User: The target is a DinB family protein, or possibly one domain of it. What is its site like for this minibinder?

Target: MEGGPMPTLVNQEAHGDEAGALLGFLDAQRGAVRRTLHGLTDEQAALKPSASELSLFGVLKHVAEVELGWVEDAKQVPHSIPRDHSNYHLSFEPEEGRATVKDVLAFWDEAAAETEKFIRSLPDLNGTFPLPPAPWFPKGSVRSMRFLLLTLIQEFARHAGHADIVRETIDGKTAFELIDAAAAGR

Starting binder: GSEEKLNFFNTAFIYIFHHGDPILMEKYPEIVEELEEYIDELDEDDENYEELKKLLKNFKKYPKML

Modelled complex:
């Protein structure tokens, strides 16, 4: 029973509902990342088997922090997990309370629930939030809630692709084998 | 001053590598060049000189990791 199935989340498209469609795409990408951890120990999840420094644990933790941080920007609230160039590496490494795959999955579930709650509270996706002051952002630069969701989908899909390759390198399992394993309870 | 530049380049670092902002990512080469030029003209005794060099090193390190 330990490490029970990580189902591929398949949502019916919410016809006529842009927020529902984008949330559905986003949730599918979360599922694509999550399943690459299925059946691995934390030691295996920490392996870095390619030319890059990415591990499955690191990808998982990183995408969870990306979701939290972008949504906090959209809400115009302080980042609960502040990062700068000097501590950015911790986004990919164990930290107290987010040190295992299980802990990070729970953390990401909470962030994902908050994303859905926030997006569903909006009348549409045309609302915007400001970008921080910096020379490369024109004055008054904003991002829309639509951009927020598109950016998260893009980020998670790219990292899901990275994770698929890392997983296959560790034990030879491909995405479809992992989908089959989840459906069979293995 | 150099503290303001450090803050601006750190913001760019986070939006490129942590947030993955697809628009700012396209400016990565320009941002790295601007940082290099700034450091080249900065007094080596400046209190932020070593931190800015570390930031530049990290800008160049993380594309190889992703």
């Amino acid at each position: 029973m330990e490490g029970g199935p990580m189902p591929t989340l398949v949502n019916q498209e919410a016809h006529g509902d842009e927020a529902g469609a984008l949330l559905g795409f986003l949730d599918a990408q979360r599922g694509a990342v999550r399943r690459t951890l299925h059946g691995l120990t934390d030691e295996q999840a920490a392996l870095k088997p390619s030319a890059s420094e990415l591990s499955l644990f690191g990808v998982l933790k990183h995408v969870a922090e990306v979701e939290l941080g972008w949504v906090e920007d959209a809400k115009q609230v302080p980042h609960s997990i502040p990062r700068d160039h000097s501590n950015y590496h911790l986004s990919f490494e164990p930290e107290e309370g987010r040190a295992t795959v299980k802990d990070v999955l729970a953390f990401w579930d909470e962030a994902a629930a908050e994303t859905e709650k926030f997006i569903r509270s909006l009348p549409d996706l045309n609302g915007t939030f400001p970008l921080p002051p910096a020379p490369w952002f024109p004055k008054g630069s904003v991002r829309s809630m639509r951009f927020l969701l598109l950016t998260l989908i893009q980020e998670f899909a790219r990292h899901a692709g990275h994770a698929d390759i890392v997983r296959e390198t560790i034990d030879g399992k491909t995405a479809f084998e992992l989908i089959d394993a989840a459906a069979a309870g293995r | 001053g150099s503290e303001e530049k450090l803050n601006f380049f750190n913001t760019a670092f986070i939006y490129i590598f942590h947030h993955g902002d697809p628009i700012l990512m396209e400016k990565y080469p320009e941002i790295v060049e601007e940082l290099e030029e700034y450091i080249d003209e900065l007094d080596e005794d400046d209190e932020n000189y070593e931190e800015l060099k570390k930031l530049l090193k990290n800008f160049k390190k993380y594309p190889k990791m992703l």

Expert: The site combines target helices bearing W70, D73, Y88 and F147 with loops bearing H85 and the P132–F137 stretch. All structures here are computed, and so is every verdict on binding.

User: Binder N10 hydrogen-bonds to the backbone of target H85, and binder F13 lies against target H85 and Y88. Say whether N10→Y + F13→R raises predicted binding.

Expert: It doesn't; it lowers it sharply. No reliable pose emerges, so the cause is unclear.

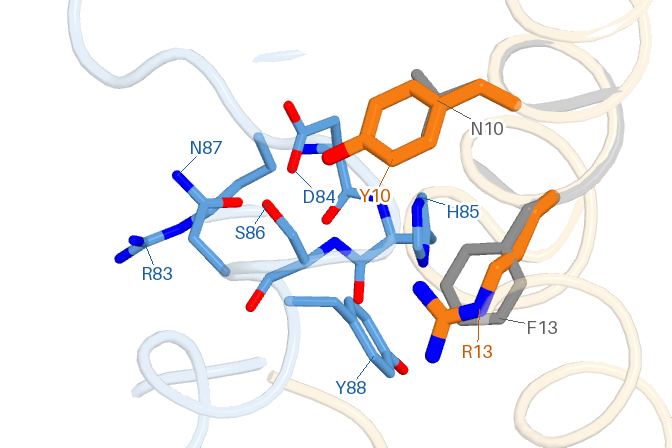
N10→Y + F13→R overlaid on the starting pose near target H85 and Y88, with old side chains gray, new ones orange and target residues blue. Throughout, dashed lines are the polar contacts of just the one model drawn; some don't hold up in repeat predictions, and the text doesn't count them.

User: Binder F17 touches target Y88 and bonds to it through the backbone. True or false: F13→S + F17→V binds less tightly than the start.

Expert: False; it is predicted to bind more tightly and becomes the current lead. Both smaller residues still touch Y88, and binder N10 gains a hydrogen bond to target H85. Less crowding may help.

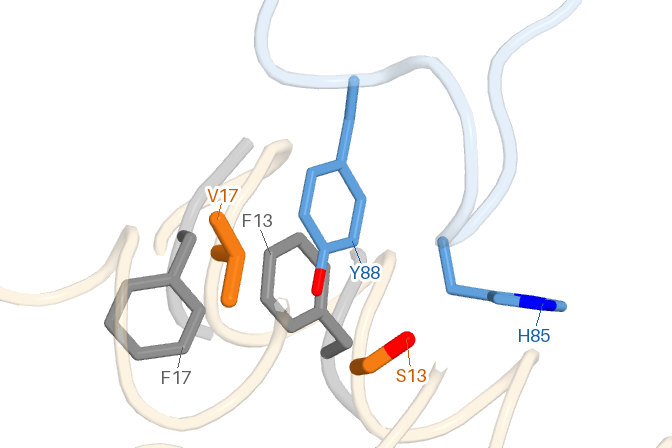
F13→S + F17→V beside target H85 and Y88.

User: Binder F8 covers target P133 through W136, and binder E51 hydrogen-bonds to target H85. What happens with F8→Y + E51→K?

Expert: Predicted binding decreases greatly. Y8 gains a backbone bond to W136 but leaves P133 and A134, while K51 loses the hydrogen bond. Either could be responsible.

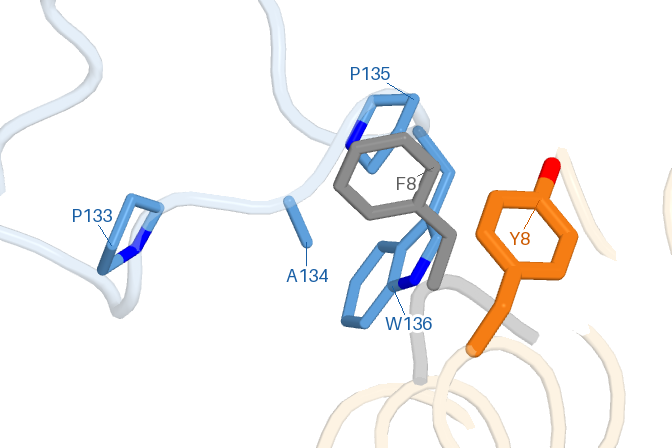
F8→Y beside target P133–W136.

User: Binder I31 touches target W136, and the backbone of binder L66 bonds to target R158. Does I31→M + L66→M favour binding?

Expert: It strongly disfavours it in the model. Both methionines keep those contacts, and binder H18 trades a bond with target E65 for one with S91, which hardly explains the drop.

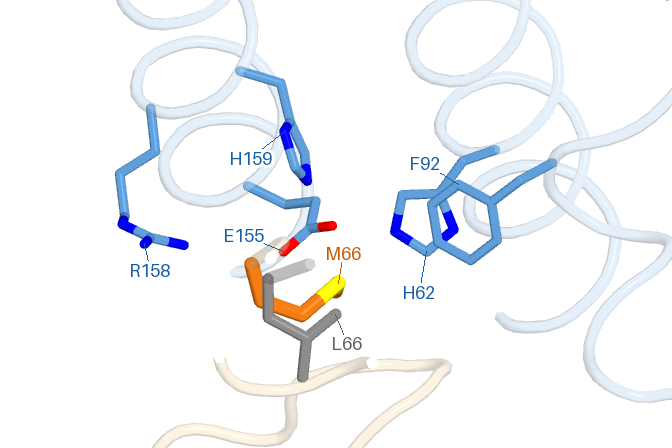
L66→M near target H62, F92 and R158.

User: What does E51→D alone, beside target H85, do to the strength of the complex?

Expert: It strengthens it, by prediction, and is carried forward. D51 keeps the hydrogen bond, and binder L6 now reaches H85 too. The shorter acid may let the helices settle around that histidine.

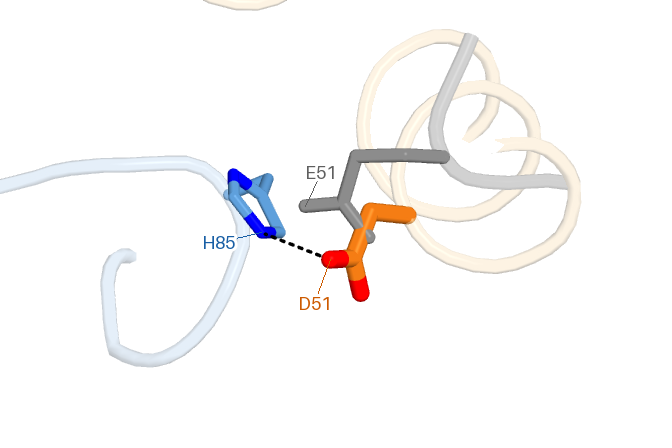
E51→D beside target H85.

User: Binder I23 rests on target R143 and F147, and binder E34 hydrogen-bonds to target W136. Say whether I23→D + E34→D raises binding.

Expert: It doesn't; predicted binding falls steeply, with no dependable pose. A charge may suit F147 poorly, or D34 may not reach W136.

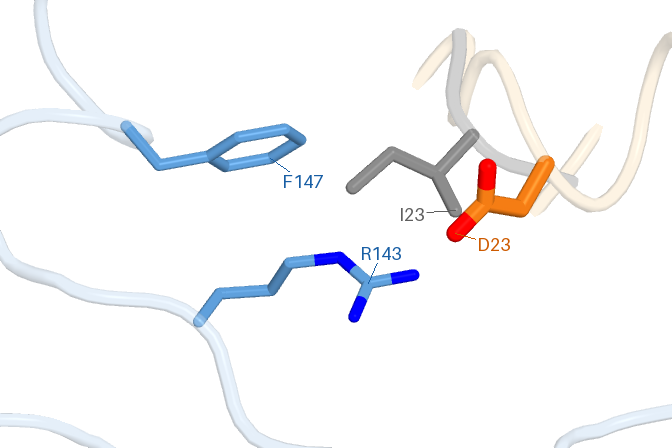
I23→D overlaid on the lead's pose near target R143 and F147.

User: Binder S13 now only grazes target Y88, and binder L24 touches target F137. True or false: S13→F + L24→M binds less tightly than the current lead.

Expert: False; modelled binding is tighter, and both replacements stay. F13 packs against Y88, while flexible M24 spans target L131, F137 and P138. Broader nonpolar contact probably helps, though the credit can't be divided.

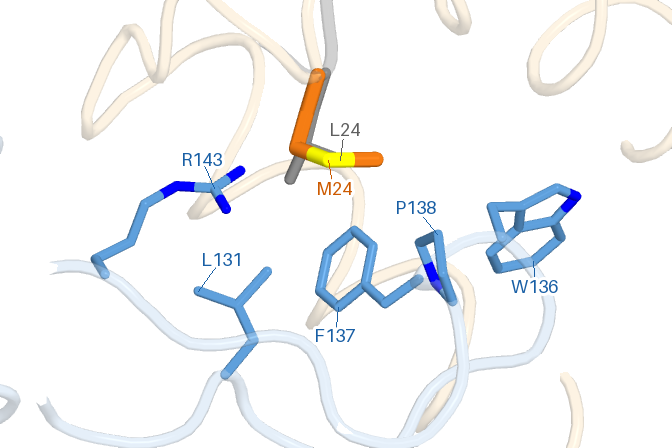
L24→M near target L131, F137 and P138.

User: Binder G20 brushes target T151, and binder P22 sits on target F147 and T151. What follows from G20→L + P22→I?

Expert: Predicted binding plunges, and the pose is uncertain. This loop may need the backbone shapes that glycine and proline allow.

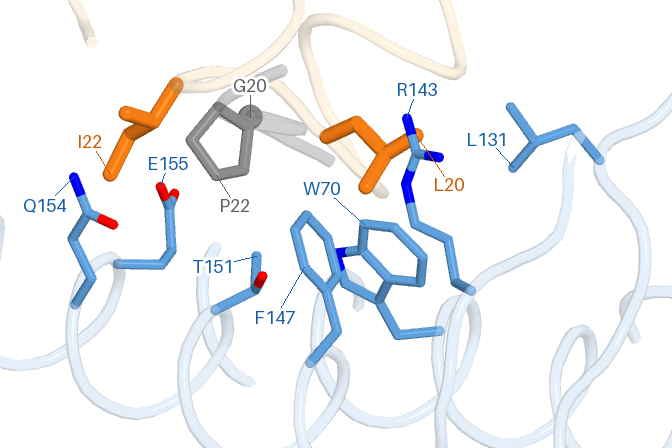
G20→L + P22→I overlaid on the lead's pose near target F147 and T151.

User: Binder M24 has that nonpolar patch, and binder D51 leans on target H85. Does M24→Q + D51→E favour binding or disfavour it?

Expert: The prediction heavily disfavours it. Polar Q24 keeps only target F137. E51 hydrogen-bonds to H85 but undoes an earlier gain, so both may contribute.

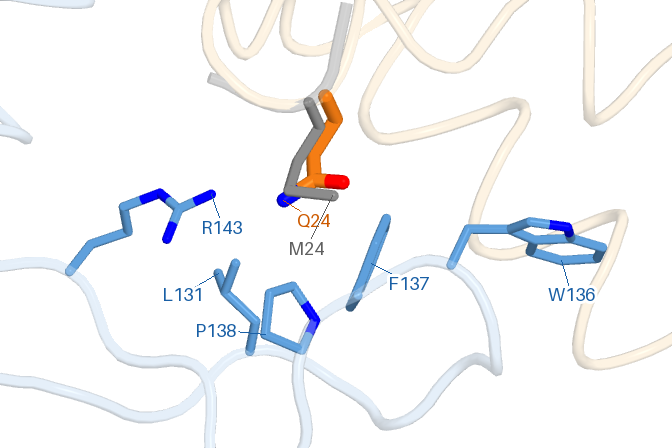
M24→Q near target L131, F137 and P138.

User: Binder Y15 lies among target W70, L131, P132 and F137 and hydrogen-bonds to target D73. What does Y15→F do to the complex?

Expert: Nothing notable is predicted, and the current lead keeps Y15. F15 loses D73 but retains the rest, suggesting that the ring matters more than the hydroxyl.

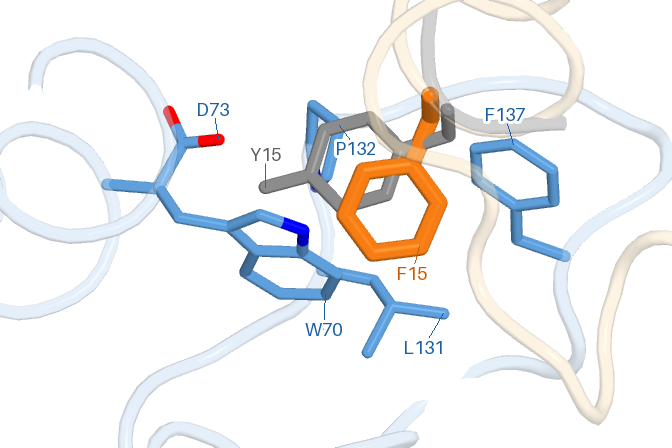
Y15→F among target W70, D73, L131, P132 and F137.

User: Binder P22 contacts target F147 and T151, and binder Y62 contacts target Y88 and F92. Say whether P22→L + Y62→L raises binding.

Expert: It doesn't; computed binding is far weaker. Neither leucine holds a stable target contact, so lost packing at either place is a plausible cause.

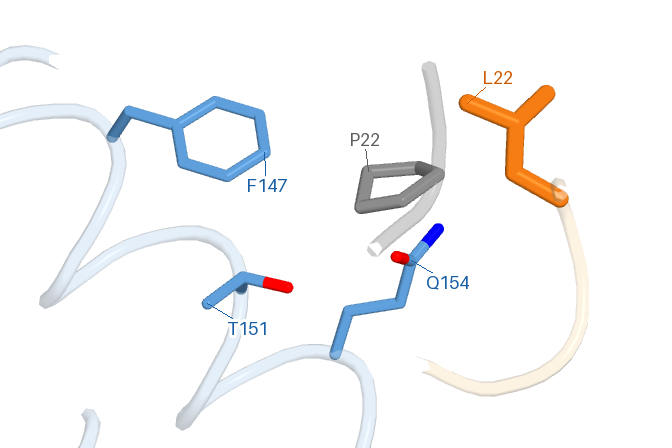
P22→L near target F147 and T151.

User: Binder A12 sits against target W136. True or false: the A12→H mutant binds less tightly than the current lead.

Expert: True, much less tightly in the model. H12 adds a hydrogen bond to W136, but binder F9 loses W136 and binder Y15 loses target F137. The larger residue probably displaces this loop.

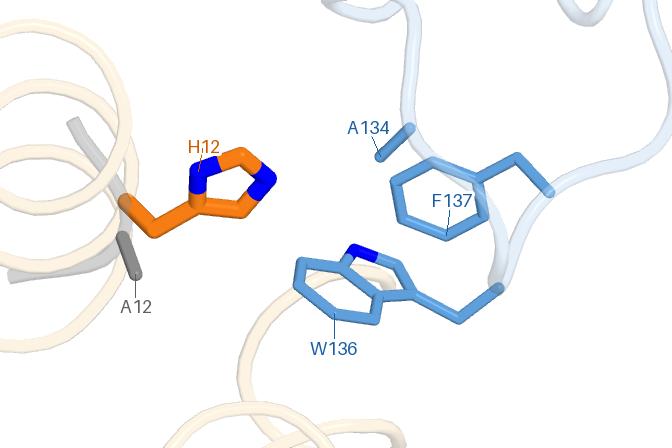
A12→H beside target W136 and F137.

User: Binder F13 meets target Y88, and binder I23 meets target R143 and F147. Suppose they become F13→V + I23→E.

Expert: Expected binding decreases greatly, with no trustworthy pose. Both mutants with an acid at 23 fare badly, but each carries a second replacement.

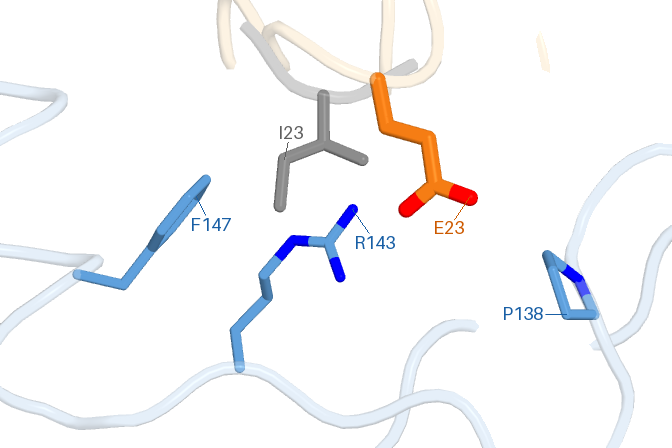
I23→E overlaid on the lead's pose near target R143 and F147.

User: Binder K54 lies on target H85, and binder A12 on target W136. Does A12→L + K54→N favour binding?

Expert: It is predicted to disfavour it strongly. N54 bonds to the H85 backbone and L12 reaches target F137, yet binder F8 loses W136. Crowding at 12 is a possible reason.

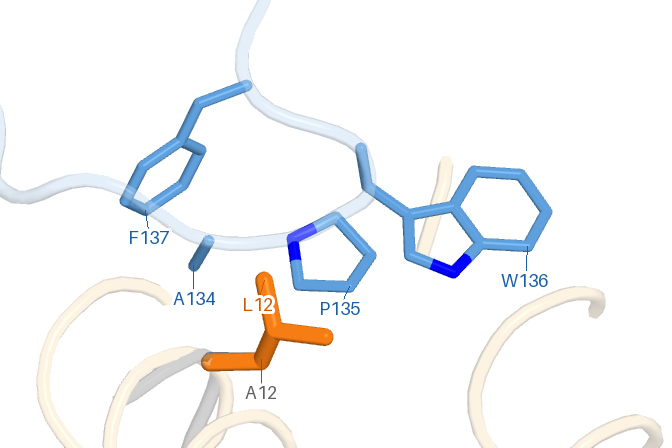
A12→L beside target W136 and F137.

User: What does A12→N, also against target W136, do to the complex?

Expert: It weakens it greatly in the model. N12 touches W136, but binder F9 and E34 lose their packing and hydrogen bond there, respectively. Even modest extra bulk seems too much.

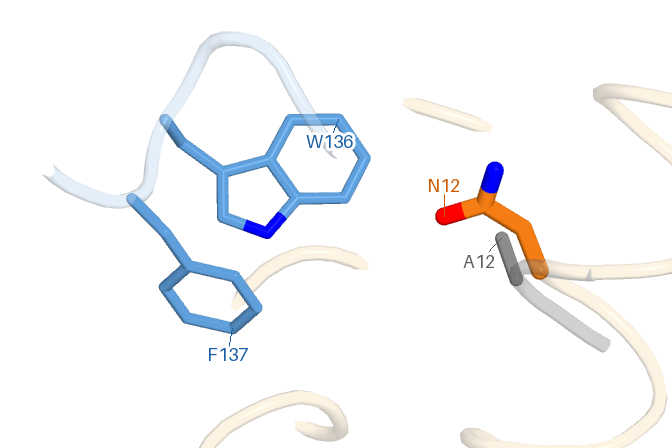
A12→N beside target W136 and F137.

User: Binder N10 touches target D84 and hydrogen-bonds to both the backbone and ring of target H85. Say whether N10→F raises binding.

Expert: It doesn't; predicted binding drops sharply. F10 lies along target R83, D84 and H85, but its packing apparently cannot replace the amide's hydrogen bonds.

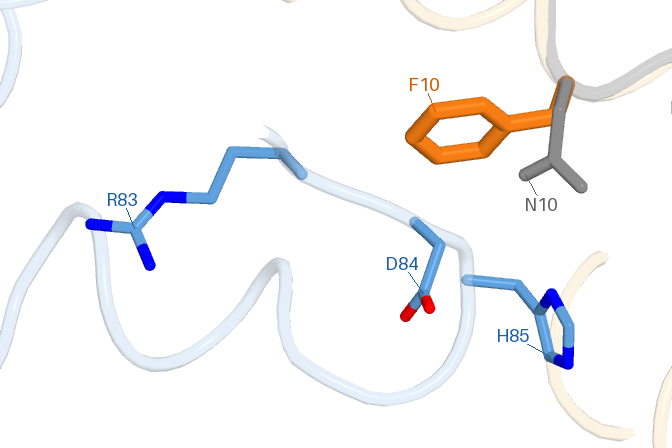
N10→F beside target R83, D84 and H85.

User: Binder F13 and K54 rest on target Y88 and H85, respectively. True or false: F13→V + K54→W binds less tightly than the current lead.

Expert: True, by a wide predicted margin. V13 has no lasting contact, W54 only skims target H85 and H89, and binder N58 loses its bond to the H85 backbone. Since serine served at 13 earlier, small size alone may not explain this.

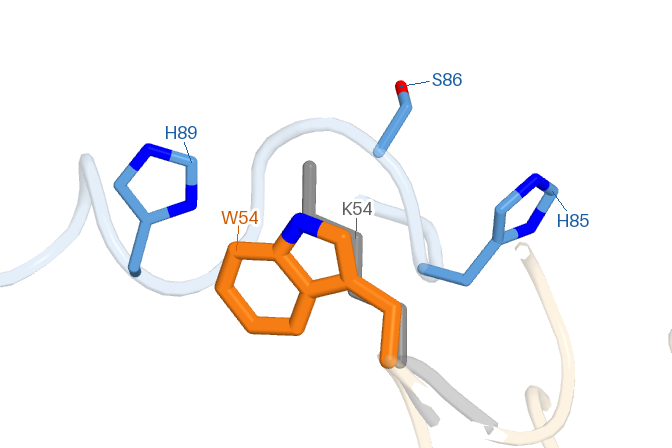
K54→W near target H85 and H89.

User: Binder F8 covers target P133 through W136, and binder F13 touches target Y88. What happens with F8→Y + F13→Y?

Expert: Computed binding decreases greatly. Both tyrosines keep the same partners, so contacts don't explain it. Both mutants with Y8 fare badly, though neither isolates it.

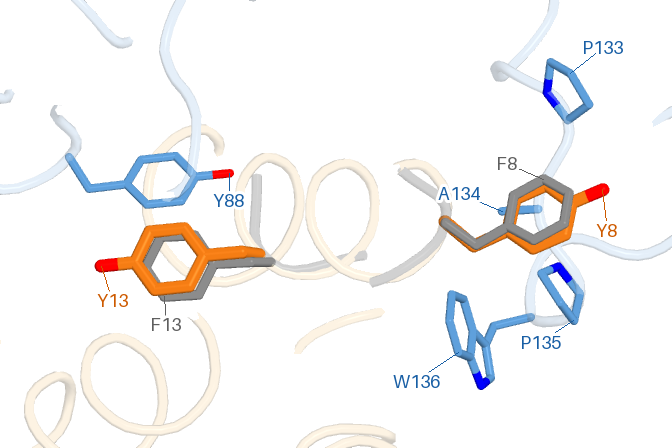
F8→Y + F13→Y beside target Y88 and P133–W136.

User: Which design is best overall, and what does this target want?

Expert: The best carries F17→V + L24→M + E51→D, with F13 restored. It has a confidently modelled interface and is predicted to bind far better than the start.

Final binder: GSEEKLNFFNTAFIYIVHHGDPIMMEKYPEIVEELEEYIDELDEDDENYEDLKKLLKNFKKYPKML

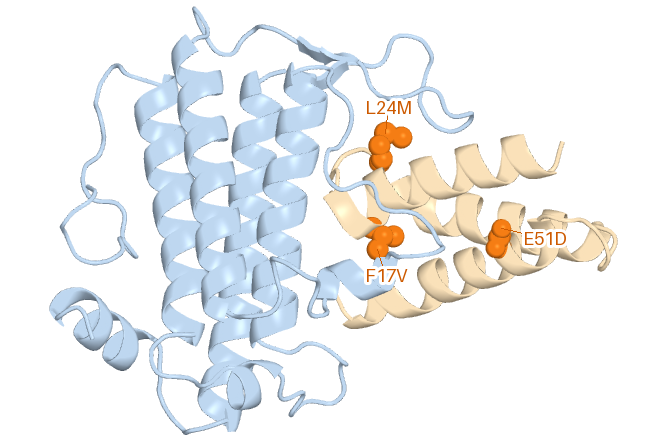
The final complex, with the target pale blue, the binder pale orange and side chains that differ from the start as orange spheres.

The predictions favour nonpolar cover for the target's L131–P138 loop: binder F8, a small alanine at 12, an aromatic ring at 15 with its hydroxyl optional, and methionine at 24. Around target H85, they favour hydrogen-bonding asparagine at binder position 10 and aspartate over glutamate at 51. The best design also places binder F13 and Y62 against target Y88, and binder P22 and I23 against target F147.

They argue most clearly against enlarging binder A12 or putting an aromatic ring at 10. Paired replacements also caution against tyrosine at 8, valine at 13, acids at 23 and disturbing the G20–P22 turn.